The target is a DUF3253 domain-containing protein from Aquiflexum gelatinilyticum.

Target sequence: MANFPDSENPNILTLAIMEMCRVRKGEEFRPEDVVKWLFPESWEYFVEDVHAAMDDLQKKGKIEVLENGEPVCSEGFANADLRIRSKS

Starting binder, a nanobody numbered sequentially along its chain: QVQLQESGGGLVQAGDSLRLSCTTSGSISSSDPMGWFRQAPGEEREFGASITSSGITNYADSVKGRFTISRDNAKNTVYLQMNSLKAEDTAVYYCAAWRLLRSGSSAFARYWGQGTQVTVSS

This is the structural model for those sequences.
Amino acid sequence: MANFPDSENPNILTLAIMEMCRVRKGEEFRPEDVVKWLFPESWEYFVEDVHAAMDDLQKKGKIEVLENGEPVCSEGFANADLRIRSKS
Amino acid sequence: QVQLQESGGGLVQAGDSLRLSCTTSGSISSSDPMGWFRQAPGEEREFGASITSSGITNYADSVKGRFTISRDNAKNTVYLQMNSLKAEDTAVYYCAAWRLLRSGSSAFARYWGQGTQVTVSS
């Protein structure tokens, strides 16, 4: 455990998703785009982790997850072609 | 056990520069990505900058052109050069690292430093 309380130690990938939401200004992006942006040489190792971060943000109501342009529940569908869009 | 230690924070005036340092101990290798994040009072922590082992950098739009991330792998140290500081840069700055733990399915550990306060007065 790091020196911080868990409430002060957020998931780095959730922070990166939120930054891409700000950069994309409401345009959709794939969760993989986030890890390709941060870790272009090793992004494949982080795919499961960025999907988990996406699920967490969706459950907290901070992002919208889409499949074929339609809002979906991302739980249990890691192999779907999912897109992220900011709420607001 | 991995530990990250930030230094270089302080009180400066708008327009000034500061350089933050983050030194790692433990098992973080020179191949692990690192980054800087910041948290202003009453706000959530936000991405600032990141750097890969090969030197590929990324920046939040709010700091692009003013901040430069770099690393010295021989010293296990990552730096954040902050130029043209503004009052809105006032925050606690956290160093972070991702360690790719092992083979098979991908996994990594996430580590945070304790933070260093940067305060920019007008």
């Amino acid at each position: 455990m790091a020196n911080f309380p868990d409430s002060e130690n957020p998931n780095i990938l959730t922070l990166a998703i939120m930054e891409m939401c700000r950069v994309r200004k409401g345009e959709e992006f794939r969760p993989e785009d986030v890890v390709k942006w941060l870790f272009p040489e090793s992004w494949e190792y982080f795919v499961e982790d960025v999907h988990a971060a996406m699920d967490d943000l969706q459950k907290k109501g901070k992002i919208e997850v889409l499949e074929n342009g339609e809002p979906v529940c991302s739980e249990g569908f890691a192999n779907a072609d999912l897109r992220i869009r900011s709420k607001s | 056990q991995v530990q990250l230690q930030e230094s270089g924070g302080g009180l400066v005036q708008a327009g000034d520069s500061l350089r933050l340092s983050c030194t790692t101990s433990g098992s973080i290798s020179s191949s692990d990505p690192m980054g800087w994040f910041r948290q202003a009072p009453g706000e959530e922590r936000e991405f600032g900058a990141s750097i890969t082992s090969s030197g590929i950098t990324n920046y939040a739009d709010s700091v692009k052109g003013r901040f430069t991330i770099s690393r010295d792998n021989a010293k296990n140290t990552v730096y954040l050069q902050m130029n043209s500081l503004k009052a809105e840069d006032t925050a606690v700055y956290y160093c972070a690292a991702w360690r790719l733990l092992r083979s098979g399915s991908s996994a990594f550990a996430r580590y945070w430093g304790q933070g260093t306060q940067v305060t920019v007065s007008s």

Every structure and outcome here is computed, and no affinity has been measured.

Does S50G+L100F strengthen or weaken the complex? The binder's Ser50, in CDR2, grazes target Leu38, while its Leu100, in CDR3, has no consistent contact.

Result: The pair is predicted to weaken it, and no reliable pose emerges. Glycine may loosen CDR2, or phenylalanine may be hard to accommodate, but the effects cannot be separated. The starting binder remains the working design.

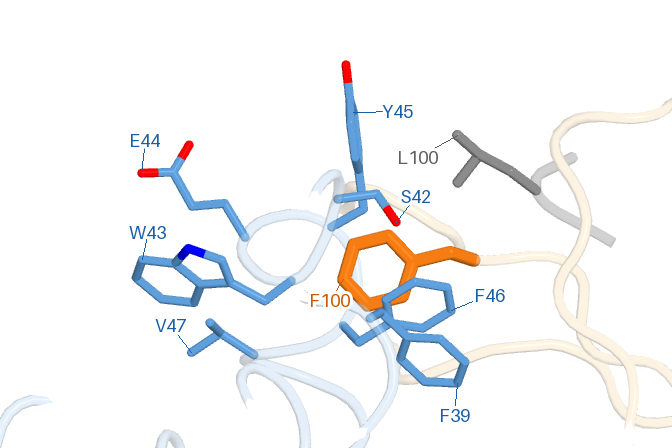
L100F is overlaid on the earlier pose near target Phe39, Tyr45 and Phe46, with the old side chain gray, the new one orange and target residues blue. The close-ups each come from a single predicted structure, whose polar contacts are dashed; the discussion ignores those that don't recur across predictions.

Is N58I+S106D expected to keep, gain or lose binding? Asn58, in CDR2, rests against target Trp37 and hydrogen-bonds to it, including to its backbone. Ser106, in CDR3, brushes target Phe46.

Result: It is likely to lose binding, and its placement is uncertain. Isoleucine's side chain cannot make hydrogen bonds, a plausible cost, though the added aspartate may also matter.

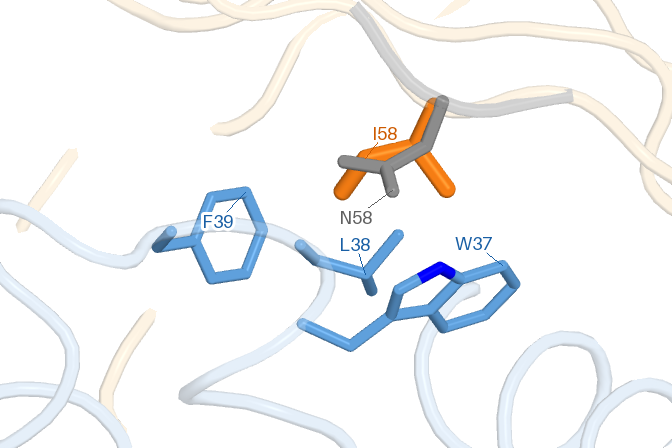
N58I is overlaid on the earlier pose beside target Trp37, Leu38 and Phe39.

How would N58L+W98H change the interaction? Asn58 holds target Trp37, and Trp98, in CDR3, lies against target Ile12 and Phe39.

Result: The prediction is a weaker interaction, with no dependable pose. Leucine also lacks asparagine's hydrogen-bonding amide, and histidine offers less nonpolar surface than tryptophan. Either could be responsible.

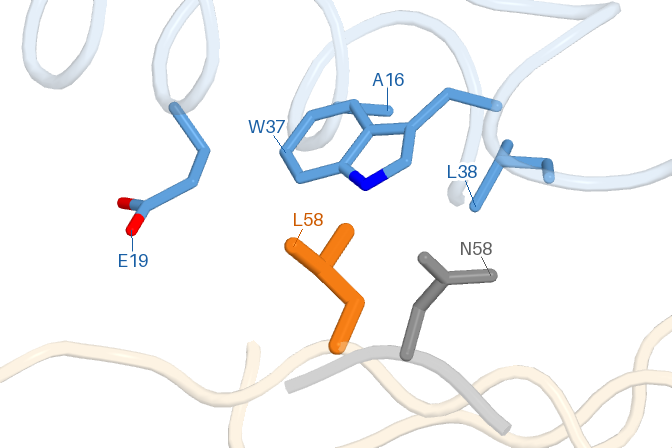
N58L is shown near target Trp37 and Leu38.

What's the verdict on W98K alone? It replaces the ring that covers target Ile12 and Phe39.

Result: Unfavourable, with weaker predicted binding and no convincing pose. In this sequence, a flexible, charged side chain apparently cannot make up for the lost aromatic packing.

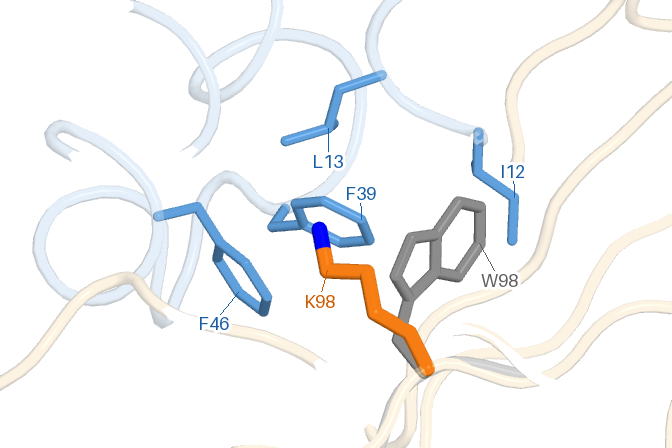
W98K is overlaid on the earlier pose near target Ile12, Phe39 and Phe46.

Is S53T+I56L beneficial, detrimental or neutral? Both sit in CDR2, where Ser53 skims target Glu41 and Ile56 leans on target Pro40 and Glu41.

Result: Detrimental in the prediction, which settles on no clear pose. Both swaps are conservative, so this loop may be sensitive to shape, though neither can be singled out.

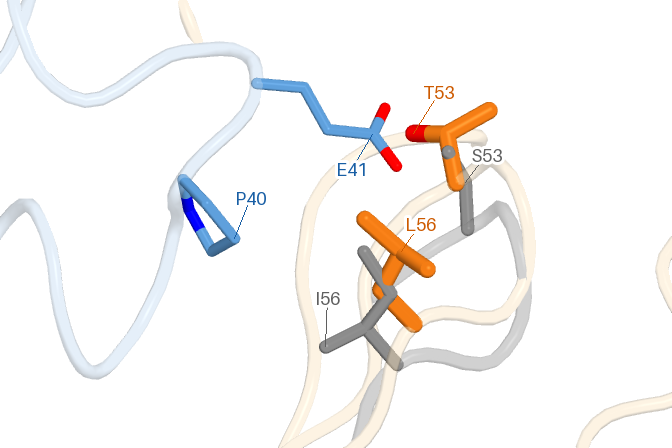
I56L and S53T are shown beside target Pro40 and Glu41.

Does S54M strengthen or weaken the complex? Ser54, in CDR2, hydrogen-bonds to target Glu41.

Result: It is predicted to weaken it, leaving the pose uncertain. Methionine is longer and has no hydroxyl to offer the carboxylate, which probably explains the loss.

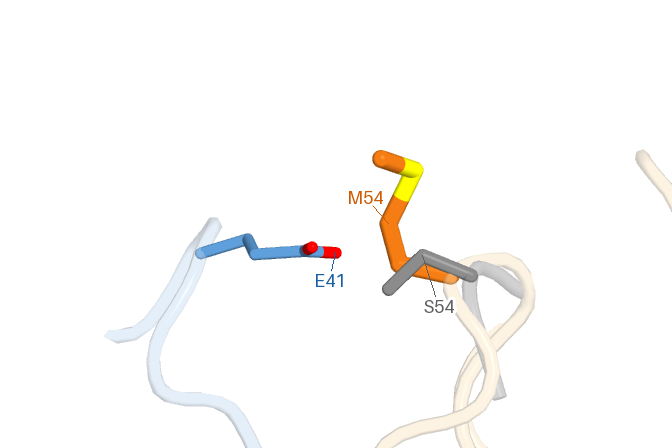
S54M is overlaid on the earlier pose beside target Glu41.

Should S54T keep, gain or lose binding? The same serine hydrogen bond to target Glu41 is at stake.

Result: It is likely to keep about the same binding. Threonine preserves the bond and adds some packing against Glu41, suggesting that a small hydroxyl-bearing residue is enough. The working design retains serine.

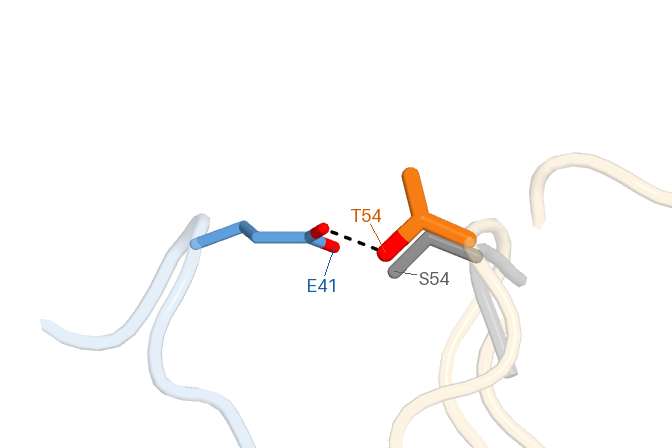
S54T is shown beside target Glu41.

How would L100P+R110D change the interaction? In CDR3, Leu100 has no lasting contact, and Arg110 rests on target Ile12.

Result: It would strengthen the modelled interaction, and this becomes the working design. Pro100 meets target Tyr45 and Phe46. Asp110 still touches target Ile12 and hydrogen-bonds to its backbone and to Asn11. The binder's Trp98 also reaches target Phe46, while its Asp61 loses a backbone hydrogen bond to target Glu19. Aspartate suits the start of a helix, where backbone NH groups are exposed, but the credit belongs to the pair.

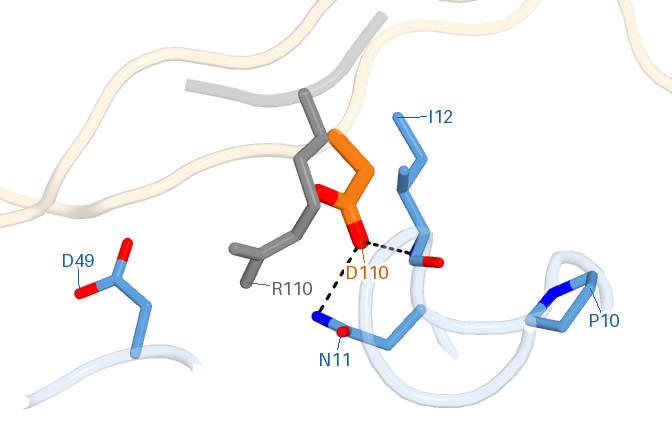
R110D is shown near target Asn11, Ile12 and Asp49.

What's the verdict on S54H? In the new working design, Ser54 still hydrogen-bonds to target Glu41.

Result: Unfavourable, as predicted binding falls. Histidine keeps the bond and presses against Glu41, but the binder's Asp110 loses its bond to target Asn11. The larger ring may shift how the binder sits.

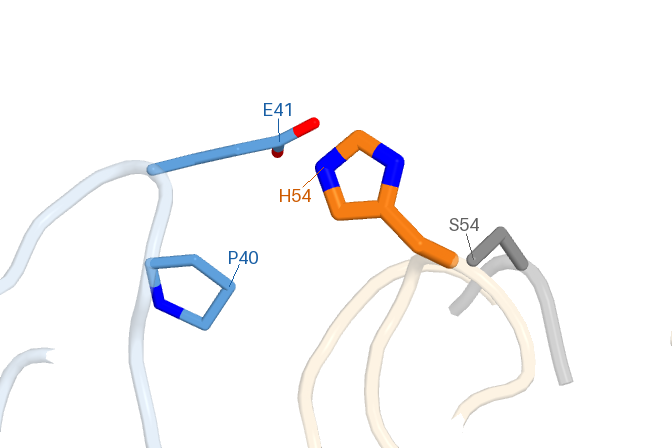
S54H is shown near target Pro40 and Glu41, with the old binder overlaid on the new pose.

Which label fits P100I: beneficial, detrimental or neutral? Pro100 lies against target Tyr45 and Phe46.

Result: Neutral, by prediction. Isoleucine touches the same two rings, so proline's rigidity seems unnecessary. The swap is not carried forward.

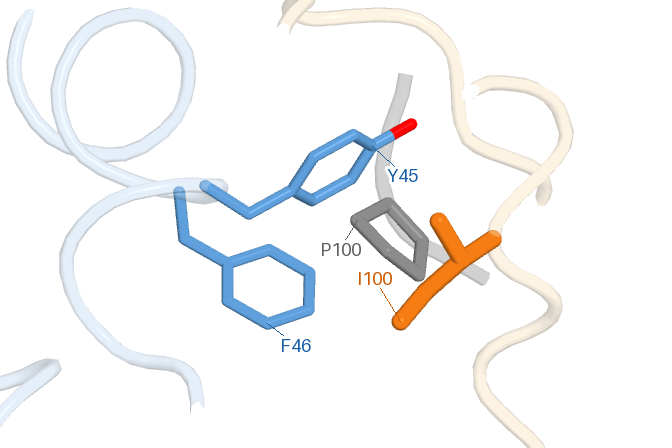
P100I is shown near target Tyr45 and Phe46, with the old binder overlaid on the new pose.

Does S54Y strengthen or weaken the complex? It replaces the serine bonded to target Glu41.

Result: It greatly weakens the predicted complex, and no reliable pose remains. Tyrosine carries its hydroxyl at the end of a bulky ring. Taken with methionine, threonine and histidine, this suggests the position needs to stay small.

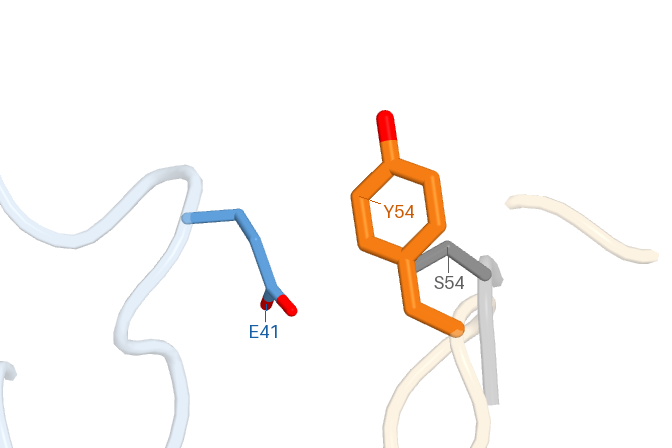
S54Y is shown beside target Glu41.

Is W98K expected to keep, gain or lose binding now that the binder carries Pro100 and Asp110? Here Trp98 contacts target Ile12, Phe39 and Phe46.

Result: It is predicted to gain a great deal, and becomes the working design. Lys98 gives up Phe39 but lies against Ile12 and Phe46. Those contacts alone do not explain the gain. With Asp110 in place of arginine, a positive charge may be more welcome, especially near target Asp49. The same swap hurt the starting binder, so its value depends on the surrounding sequence.

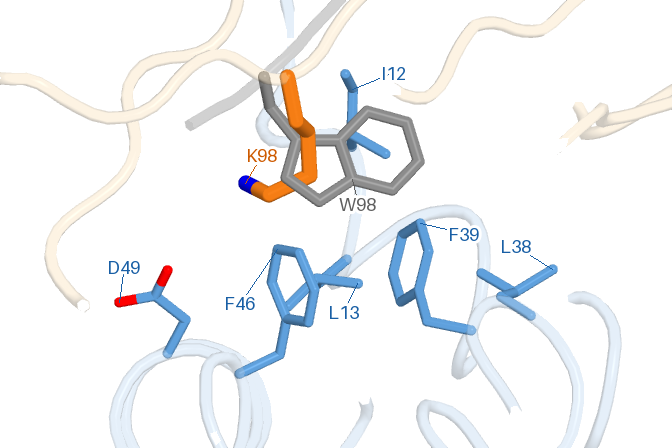
W98K is shown among target Ile12, Phe39, Phe46 and Asp49.

How would F108G change the interaction? Phe108, in CDR3, now sits against target Tyr45 and Phe46.

Result: It likely wouldn't change it much. Gly108 makes a backbone hydrogen bond to target Asp49, which Lys98 now also touches, while the binder's Glu46 loses its salt bridge to target Arg22. Gains and losses may cancel. Phe108 stays.

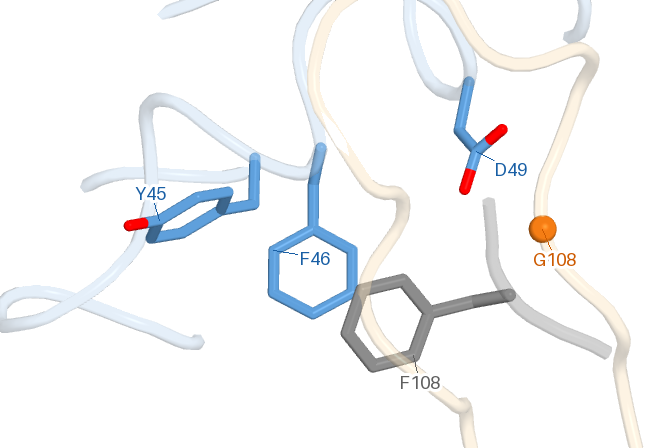
F108G is shown near target Tyr45, Phe46 and Asp49.

What's the verdict on P100L, which restores the original leucine? Since Lys98 came in, Pro100 has had no consistent target contact.

Result: Favourable, with better predicted binding, and this becomes the working design. Leu100 has no regular contact either. Elsewhere, the binder's Thr52 meets target Phe39 and its Asn58 meets target Leu38, although its Asp61 approaches the like-charged target Glu19. The benefit is probably indirect, perhaps through the shape of CDR3.

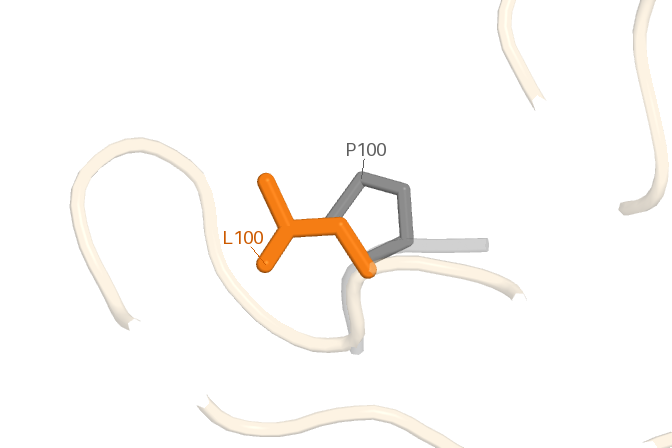
P100L is shown with no target residue near enough to draw.

Is I56R beneficial, detrimental or neutral? Ile56 rests on target Pro40 and Glu41.

Result: Detrimental in the prediction. Arginine keeps both contacts and adds a salt bridge to Glu41, while the binder's Ser106 loses touch with target Tyr45. The contacts give no clear explanation, though an exposed salt bridge may not repay the cost of restraining a long side chain.

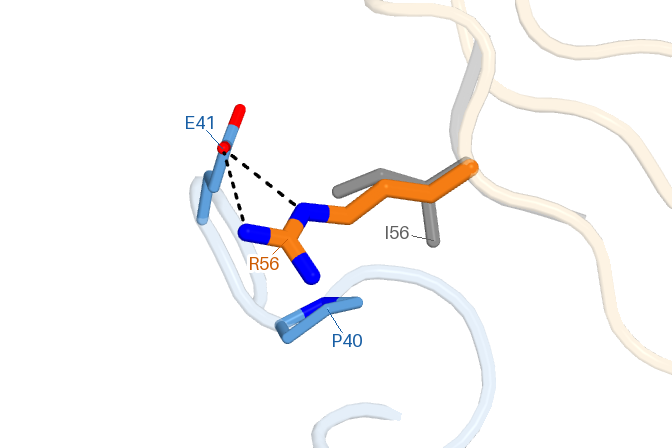
I56R is shown beside target Pro40 and Glu41.

Does A96G strengthen or weaken the complex? Ala96, at the base of CDR3, touches target Ile12.

Result: It is predicted to do neither. Glycine only grazes Ile12, and Lys98 gains a hydrogen bond to target Asn11. The binder's Arg45 loses its bond to target Asn9, and its Ser106 leaves target Tyr45. The methyl group seems dispensable, but the working design keeps it.

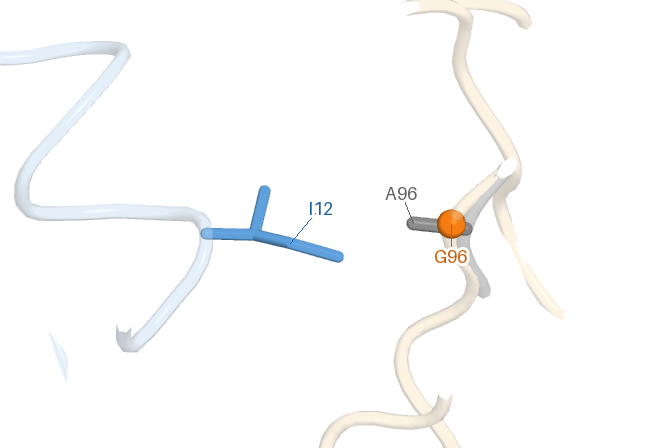
A96G is shown beside target Ile12.

The best design overall carries W98K+R110D. It is predicted to bind far better than the start, with a confidently modelled interface.

Final sequence: QVQLQESGGGLVQAGDSLRLSCTTSGSISSSDPMGWFRQAPGEEREFGASITSSGITNYADSVKGRFTISRDNAKNTVYLQMNSLKAEDTAVYYCAAKRLLRSGSSAFADYWGQGTQVTVSS

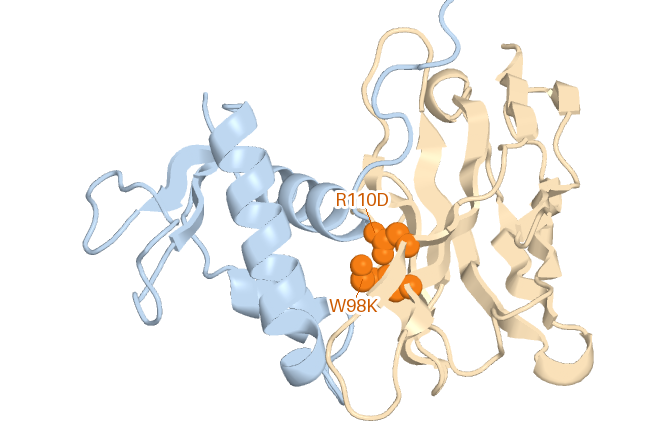
The final complex has the target in pale blue, the binder in pale orange and the side chains that differ from the start as orange spheres.

For this target, the predictions favor nonpolar cover with well-placed polar groups around it. The binder's framework supplies much of that cover, though no swap tests it: Phe37 and Trp112 lie on target Ile12 and Leu15, and Phe47 on target Trp37 and Leu38.

In CDR2, they favor a small hydroxyl at 54 for target Glu41 and isoleucine at 56 against target Pro40. Asn58 bonds to target Trp37 and looks worth keeping, although it is only swapped in pairs.

In CDR3, they favor Lys98 together with Asp110. In the final model, the lysine lies along target Ile12, Leu13 and Phe46 and forms a salt bridge with target Asp49, while the aspartate bonds to the backbone of Ile12. Leucine is preferred to proline at 100 in this setting, and 96 and 108 each tolerate glycine.

The predictions argue against bulk at 54, arginine at 56, and Lys98 in the otherwise unchanged starting binder.